The target is a PTS EIIB type-3 domain-containing protein from Thomasclavelia.

Target sequence: MKRILLLCAAGITTSLLTKKLDDLIREVNEEYQVIACPVAEVAIQGIQAEILLLSPQVRFNYAKIQQMFPDKLVLKIGAEDYKNLNAEKIIKDLKNNLK

Starting minibinder: MIESADEIFKAALLDMFATVRGYVRRINRAGNRRKRRLTLRGYREISRRYRRVIRRFKAAGGDAELLESAEFWFEEAEDYFREVLREVA

Structure prediction before any mutation:
């Protein structure tokens, strides 16, 4: 099972978005799962993750997290896409960065 | 070794995240309306302080990207607890 971490602050809107992303990614590839992760736990939970998605509220951590995991894909989620729960757009952006 | 105002605020913001996450968990675990109201009251007391801290960081010319993240988060938290208030009213 390959993990995509959705990094968050409080687990509020992130819970709703996590479910939508998880549902959509399973339709594309059943080997992936999307898991919400508070940013404070990224040093431990990020070790086994394939991809790290930064919610807008924790976006300021991008450089530190990318340095912590130089070989992993770390993406910032746009504020509008996050607020509108636009999981389709987020998955499309993710696919485009995988090349 | 002197941390910048931005670094001090980052640490405070991460602490705010952890504290509010605790209140969210208490709401999710509350077995009745009275417990949810008590939890909401606790949140309201600290949210006034958090708003003040964010406003002071902005007034001091704090990093714009960090401020944007903090304001996005604070609005999200306020929206969540406003919805909780509607459920227990």
């Amino acid at each position: 099972m390959k993990r995509i971490l959705l990094l968050c602050a409080a687990g509020i809107t992130t819970s709703l978005l996590t479910k939508k992303l998880d549902d959509l990614i399973r339709e594309v590839n059943e080997e992936y799962q999307v898991i919400a992760c508070p940013v404070a736990e990224v040093a431990i939970q990020g070790i086994q993750a394939e991809i790290l998605l930064l919610s807008p509220q924790v976006r300021f951590n991008y450089a530190k997290i990318q340095q912590m995991f130089p070989d992993k894909l770390v993406l910032k989620i746009g504020a509008e896409d996050y607020k509108n729960l636009n999981a389709e757009k987020i998955i499309k952006d993710l696919k485009n960065n995988l090349k | 070794m002197i941390e910048s105002a931005d670094e001090i605020f980052k640490a405070a913001l991460l602490d705010m995240f952890a504290t509010v996450r605790g209140y969210v968990r208490r709401i999710n675990r509350a077995g009745n309306r009275r417990k949810r109201r008590l939890t909401l009251r606790g949140y309201r007391e600290i949210s006034r302080r958090y708003r003040r801290v964010i406003r002071r960081f902005k007034a001091a010319g704090g990093d714009a990207e960090l401020l944007e993240s903090a304001e996005f988060w604070f609005e999200e938290a306020e929206d969540y607890f406003r919805e909780v208030l509607r459920e227990v009213a």

Every structure and outcome below is a computational prediction, and none has been checked by experiment.

The first candidate combines N28R and Y80F, and performs about the same as the starting design in silico. In the binder's first helix, arginine hydrogen-bonds to the backbone of target G11 and I12, where asparagine had no steady contact. In the third helix, F80 rests against target I12 as the tyrosine did. Binder W73, meanwhile, loses touch with target A9. The starting design remains the current lead.

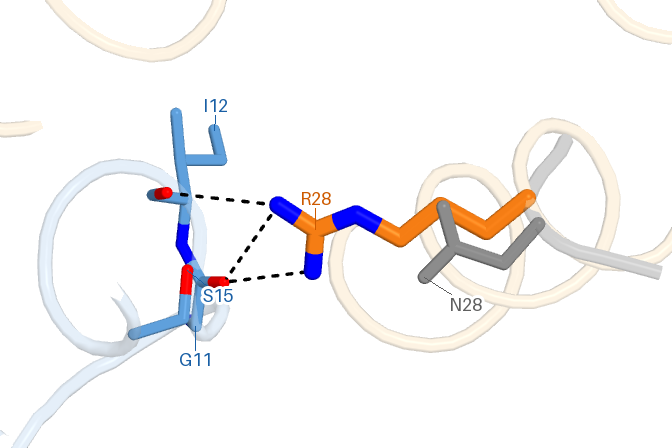
N28R beside target G11, I12 and S15, with the old side chain in gray, the new one in orange and target residues in blue. Each close-up shows one of several predicted models, with close polar atoms joined by dashes; the text goes by what most predictions agree on, which may be fewer bonds.

With F72A and R82Q, the design underperforms badly in silico. Binder F72, in the third helix, lies against target P56, A79 and Y82, while binder R82 has no steady partner. The candidate cannot be placed on the target with confidence. Removing the ring may cost useful packing, though the two changes cannot be separated.

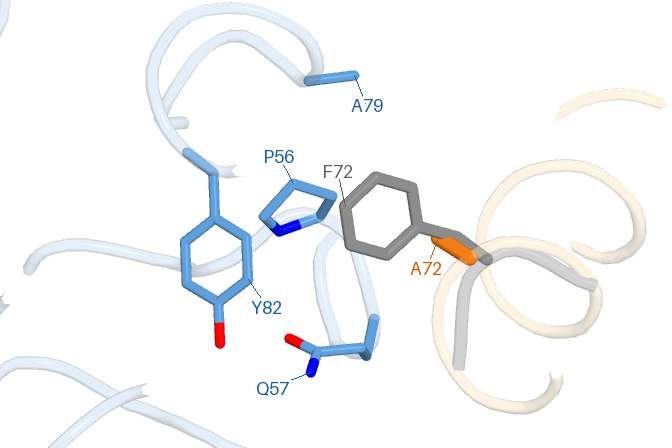
F72A with target P56, Q57, A79 and Y82.

Pairing F72A with N28R also underperforms the current lead in silico. Again the binding mode is uncertain, so there is no telling whether R28 makes its backbone hydrogen bonds. The shared substitution suggests that this version of the binder copes poorly with losing the F72 ring.

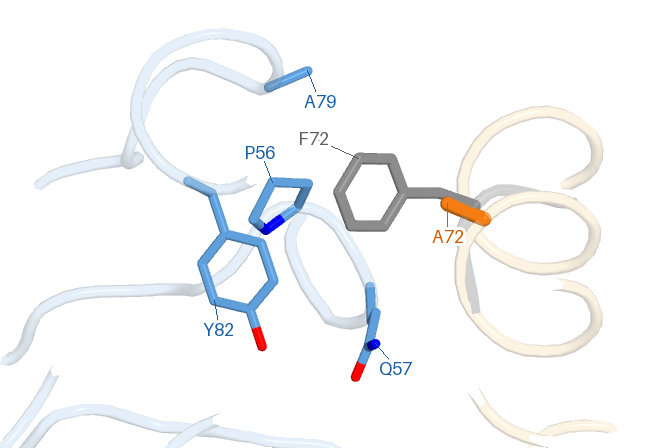
F72A near target P56, Q57, A79 and Y82.

Next come F72Y and E76W, which underperform by a wide margin in silico. In the current lead, binder E76 sits against target I12 and hydrogen-bonds to T13, Q57 and Y82. Tryptophan is much bulkier and cannot accept hydrogen bonds as a carboxylate does. That is a plausible cause, but no reliable complex emerges, and the hydroxyl added at position 72 could contribute.

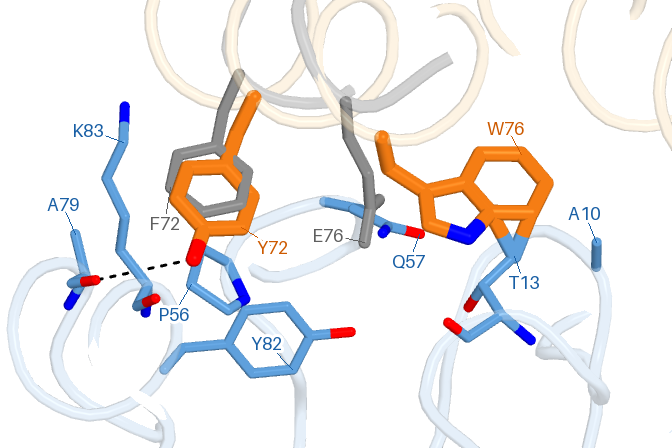
F72Y and E76W among target T13, P56, Q57, A79 and Y82.

A candidate carrying I54Y, F72A and W73F outperforms the starting design in silico. A72 now nestles against target P56 and Q57, and F73 meets target A9 and Q57 as the tryptophan did. Position 54, in the second helix, has no steady target contact before or after. Elsewhere, binder V20 picks up target A10, and binder E65 picks up F60.

Alanine at 72 therefore depends on its company. Perhaps shrinking both neighboring side chains lets the helix settle differently, although I54Y may matter too. All three substitutions pass into the current lead.

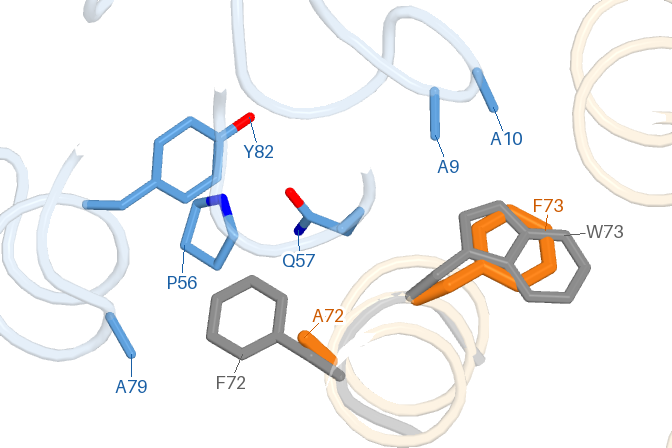
F72A and W73F facing target A9, P56, Q57, A79 and Y82.

R21F with E76T underperforms sharply in silico. In the first helix, F21 keeps the arginine's packing against target A10 and P38 and also touches E41, an acidic neighbor better suited to a positive charge. T76 still reaches target I12 and Q57, but the hydrogen bonds to T13 and Y82 disappear. Threonine is probably too short to span that polar site.

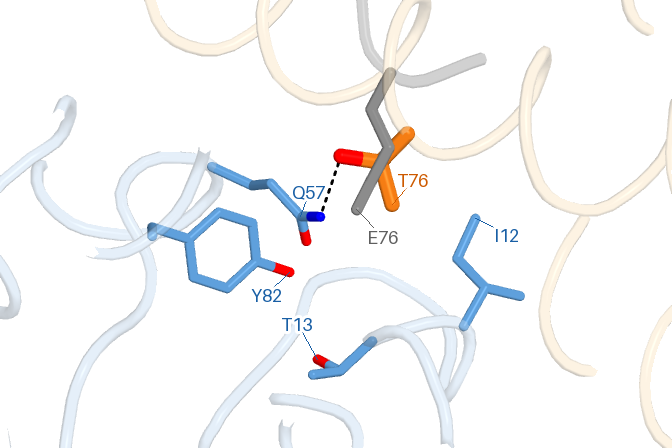
E76T with target I12, T13, Q57 and Y82.

Introducing F73R and E76H makes the design underperform heavily in silico, with no trustworthy placement on the target. Arginine puts a charge where a ring lay against target A9 and Q57, and histidine removes the carboxylate that linked T13, Q57 and Y82. Either could be enough to upset the interface.

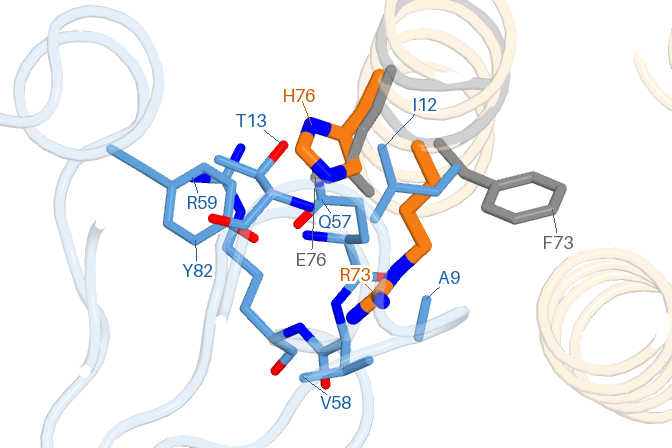
F73R and E76H laid onto the earlier design's pose, near target A9, T13, Q57 and Y82.

The S69G and F73Y candidate greatly underperforms in silico. Binder S69, in the third helix, hydrogen-bonds to the backbone of target P56 and fits against Q57 and F60. Glycine only grazes P56 and Q57, and it tends to destabilize helices. Y73 keeps the phenylalanine's partners, but binder E76 loses a hydrogen bond to target T13. The missing serine is the more visible loss, though the added hydroxyl may share the blame.

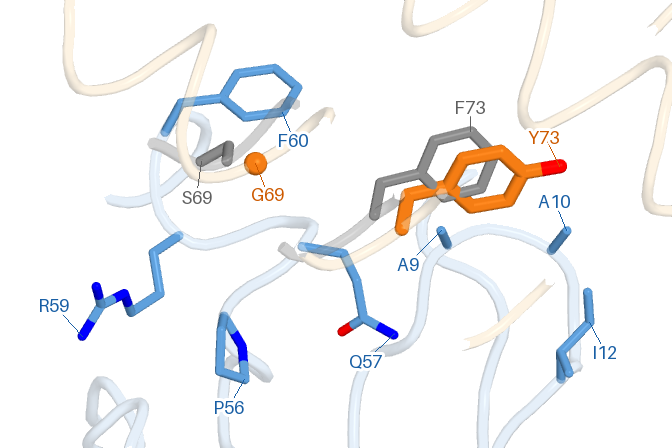
S69G and F73Y alongside target A9, P56, Q57 and F60.

F17M and E75N together underperform severely in silico. Binder F17 projects from the first helix into a hydrophobic patch formed by target A9, V39, V58 and F60, which flexible methionine may fill less well. Asparagine at 75 cannot keep the glutamate's salt bridge to target K83. The complex is too uncertain to show which matters more.

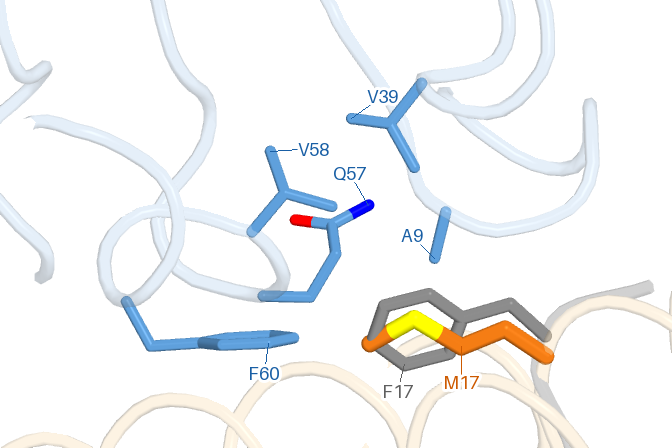
F17M among target A9, V39, Q57, V58 and F60.

Combining E45R with Y80F outperforms the current lead in silico. Position 45, in the second helix, has no steady target contact as either residue, and F80 leans on target I12 just as tyrosine did. Binder E65 gains packing against target R59. These contacts do little to explain the gain, and since Y80F was also part of an earlier tie, it cannot simply take the credit. Both substitutions are carried forward.

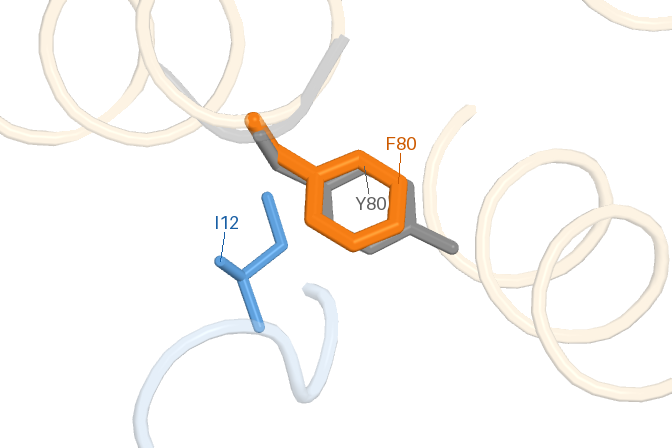
Y80F next to target I12.

The next candidate, L13E with L14F, underperforms by a large margin in silico. Both leucines, in the binder's first helix, lie against the ring of target F60. Glutamate brings a charge to that greasy contact, and phenylalanine may crowd it. With no dependable model of the complex, both explanations are tentative.

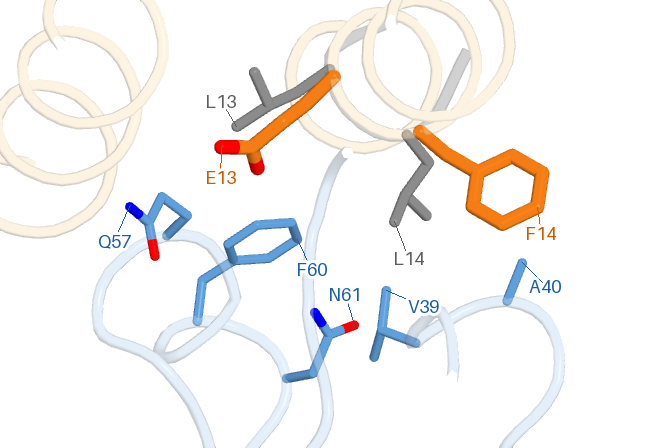
L13E and L14F laid onto the earlier design's pose, near target V39, Q57 and F60.

Substituting E65D and F80G leaves the design underperforming markedly in silico. Binder E65, in the third helix, runs along target R59 and F60 and forms a salt bridge with K76. Aspartate keeps the charge but merely brushes R59, suggesting that reach matters. G80 gives up the ring's packing and only skims target I12 and T13. Binder F17 also loses target V39. New contacts from binder F73 to target A10 and I12, and from binder E75 to K83, evidently do not compensate.

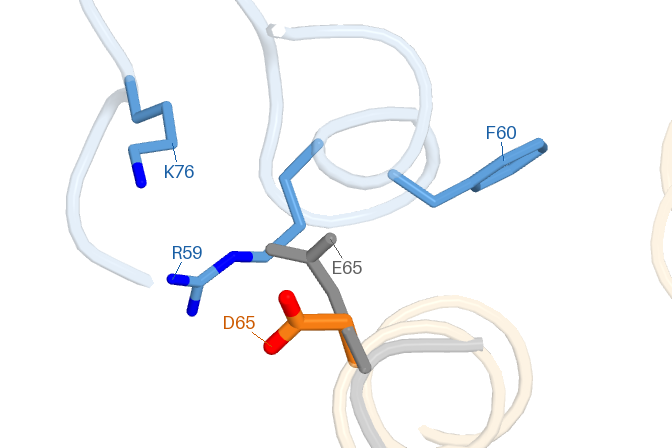
E65D with target R59, F60 and K76.

L13W plus R21M underperforms drastically in silico and yields no convincing binding mode. Tryptophan may be too large for the leucine's place beside target F60. Methionine could mimic the arginine's hydrocarbon stem against target A10 and P38, but it lacks the positive charge that complements nearby target E41.

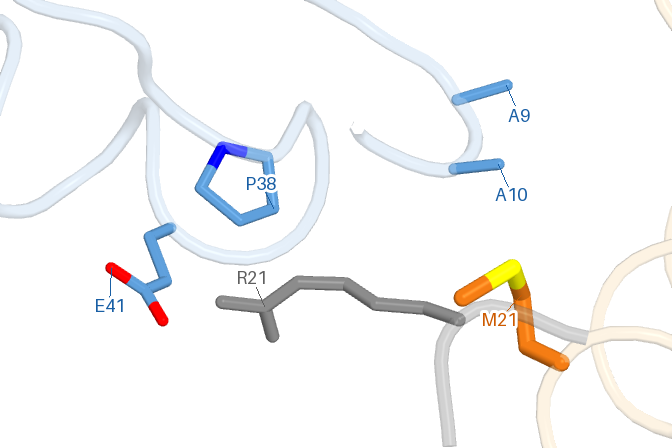
R21M near target A9, A10, P38 and E41.

A candidate with R21K, E65D and F73Y substantially underperforms in silico, and where it sits on the target is unresolved. Each substitution is chemically conservative, yet lysine reshapes the side chain lying on target A10 and P38, aspartate shortens the reach toward K76, and tyrosine adds a hydroxyl near A9 and Q57. The latter two have each appeared in another poor candidate, but neither has been tried alone.

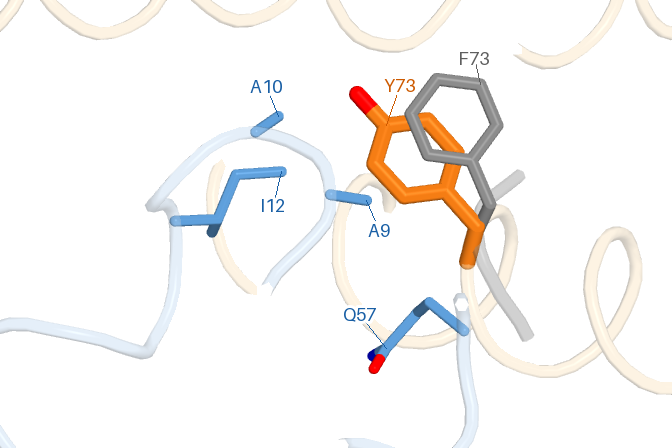
F73Y beside target A9, A10, I12 and Q57.

With E68W and S69V, the design underperforms the current lead by far in silico. W68 packs against target P56, where glutamate only grazed R59. V69 still meets target Q57 and F60 but has no hydroxyl to bond to the P56 backbone.

The changes spread across the interface. Binder R21 gains a salt bridge to target E41, the backbone of binder A72 bonds to Q57, and binder F73 touches target A10. However, binder V20 leaves target A10, and binder E65 stops packing against R59 and F60. As with glycine, losing the serine hydroxyl is a plausible part of the cost.

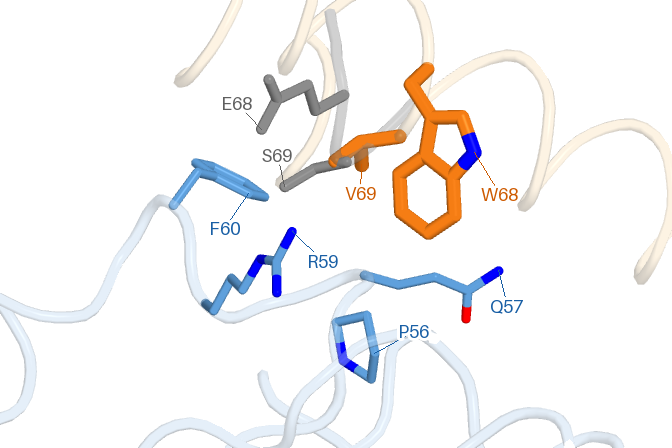
E68W and S69V facing target P56, Q57, R59 and F60.

K10A paired with N28R outperforms the current lead in silico. In the first helix, alanine keeps the lysine's contact with target F60 using a small, uncharged, helix-friendly side chain. R28 again hydrogen-bonds to the backbone of target G11 and I12, and binder S69 gains a hydrogen bond to the F60 backbone. N28R made its bonds earlier in a candidate that only tied, so the benefit may depend on K10A or on the substitutions accumulated since. Both changes are kept.

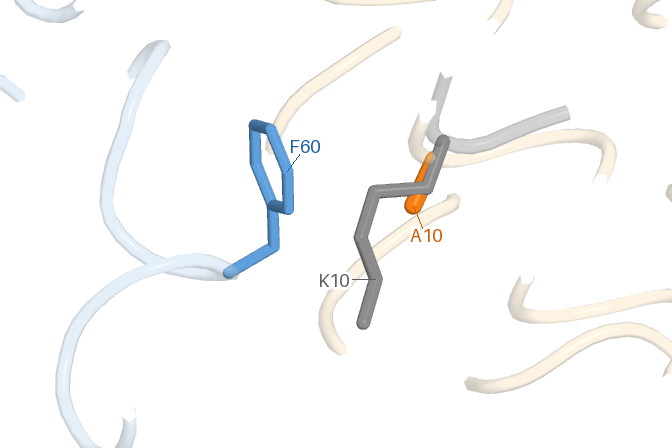
K10A beside target F60.

This candidate is the best overall and far outperforms the starting design in silico, with a confidently predicted interface. It carries K10A, N28R, E45R, I54Y, F72A, W73F and Y80F.

Final sequence: MIESADEIFAAALLDMFATVRGYVRRIRRAGNRRKRRLTLRGYRRISRRYRRVYRRFKAAGGDAELLESAEAFFEEAEDFFREVLREVA

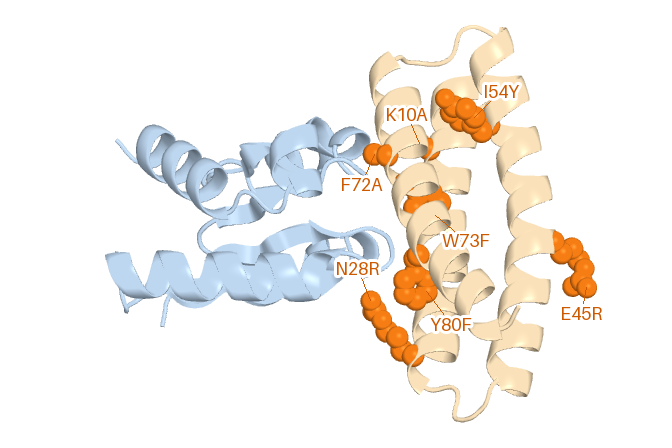
The whole final complex, with the target in pale blue, the binder in pale orange and side chains that differ from the start as orange spheres.

For this target, the predictions favor a binder that presents its first and third helices and surrounds target F60 with nonpolar side chains: alanine at 10, leucines at 13, 14 and 66, and phenylalanine at 17, which also covers target A9, V39 and V58. Binder V24 and F80 cover target I12, while V20 and R21 lie against target A10. Beside target P56 and Q57, the favored arrangement is a small residue at 72 together with phenylalanine at 73.

The favored polar contacts need the right reach. Glutamate at 76 ties together target T13, Q57 and Y82, and glutamates at 65 and 75 pair with target K76 and K83. Serine at 69 and arginine at 28 offer hydrogen bonds to the target's backbone.

The predictions argue against replacing binder E76, S69, F17 or R21, shortening E65, putting charge or extra bulk at 13 and 14, using arginine or tyrosine at 73, or stripping position 80 down to glycine. Because the substitutions were all tried in combination, these cautions apply most firmly to the combinations themselves.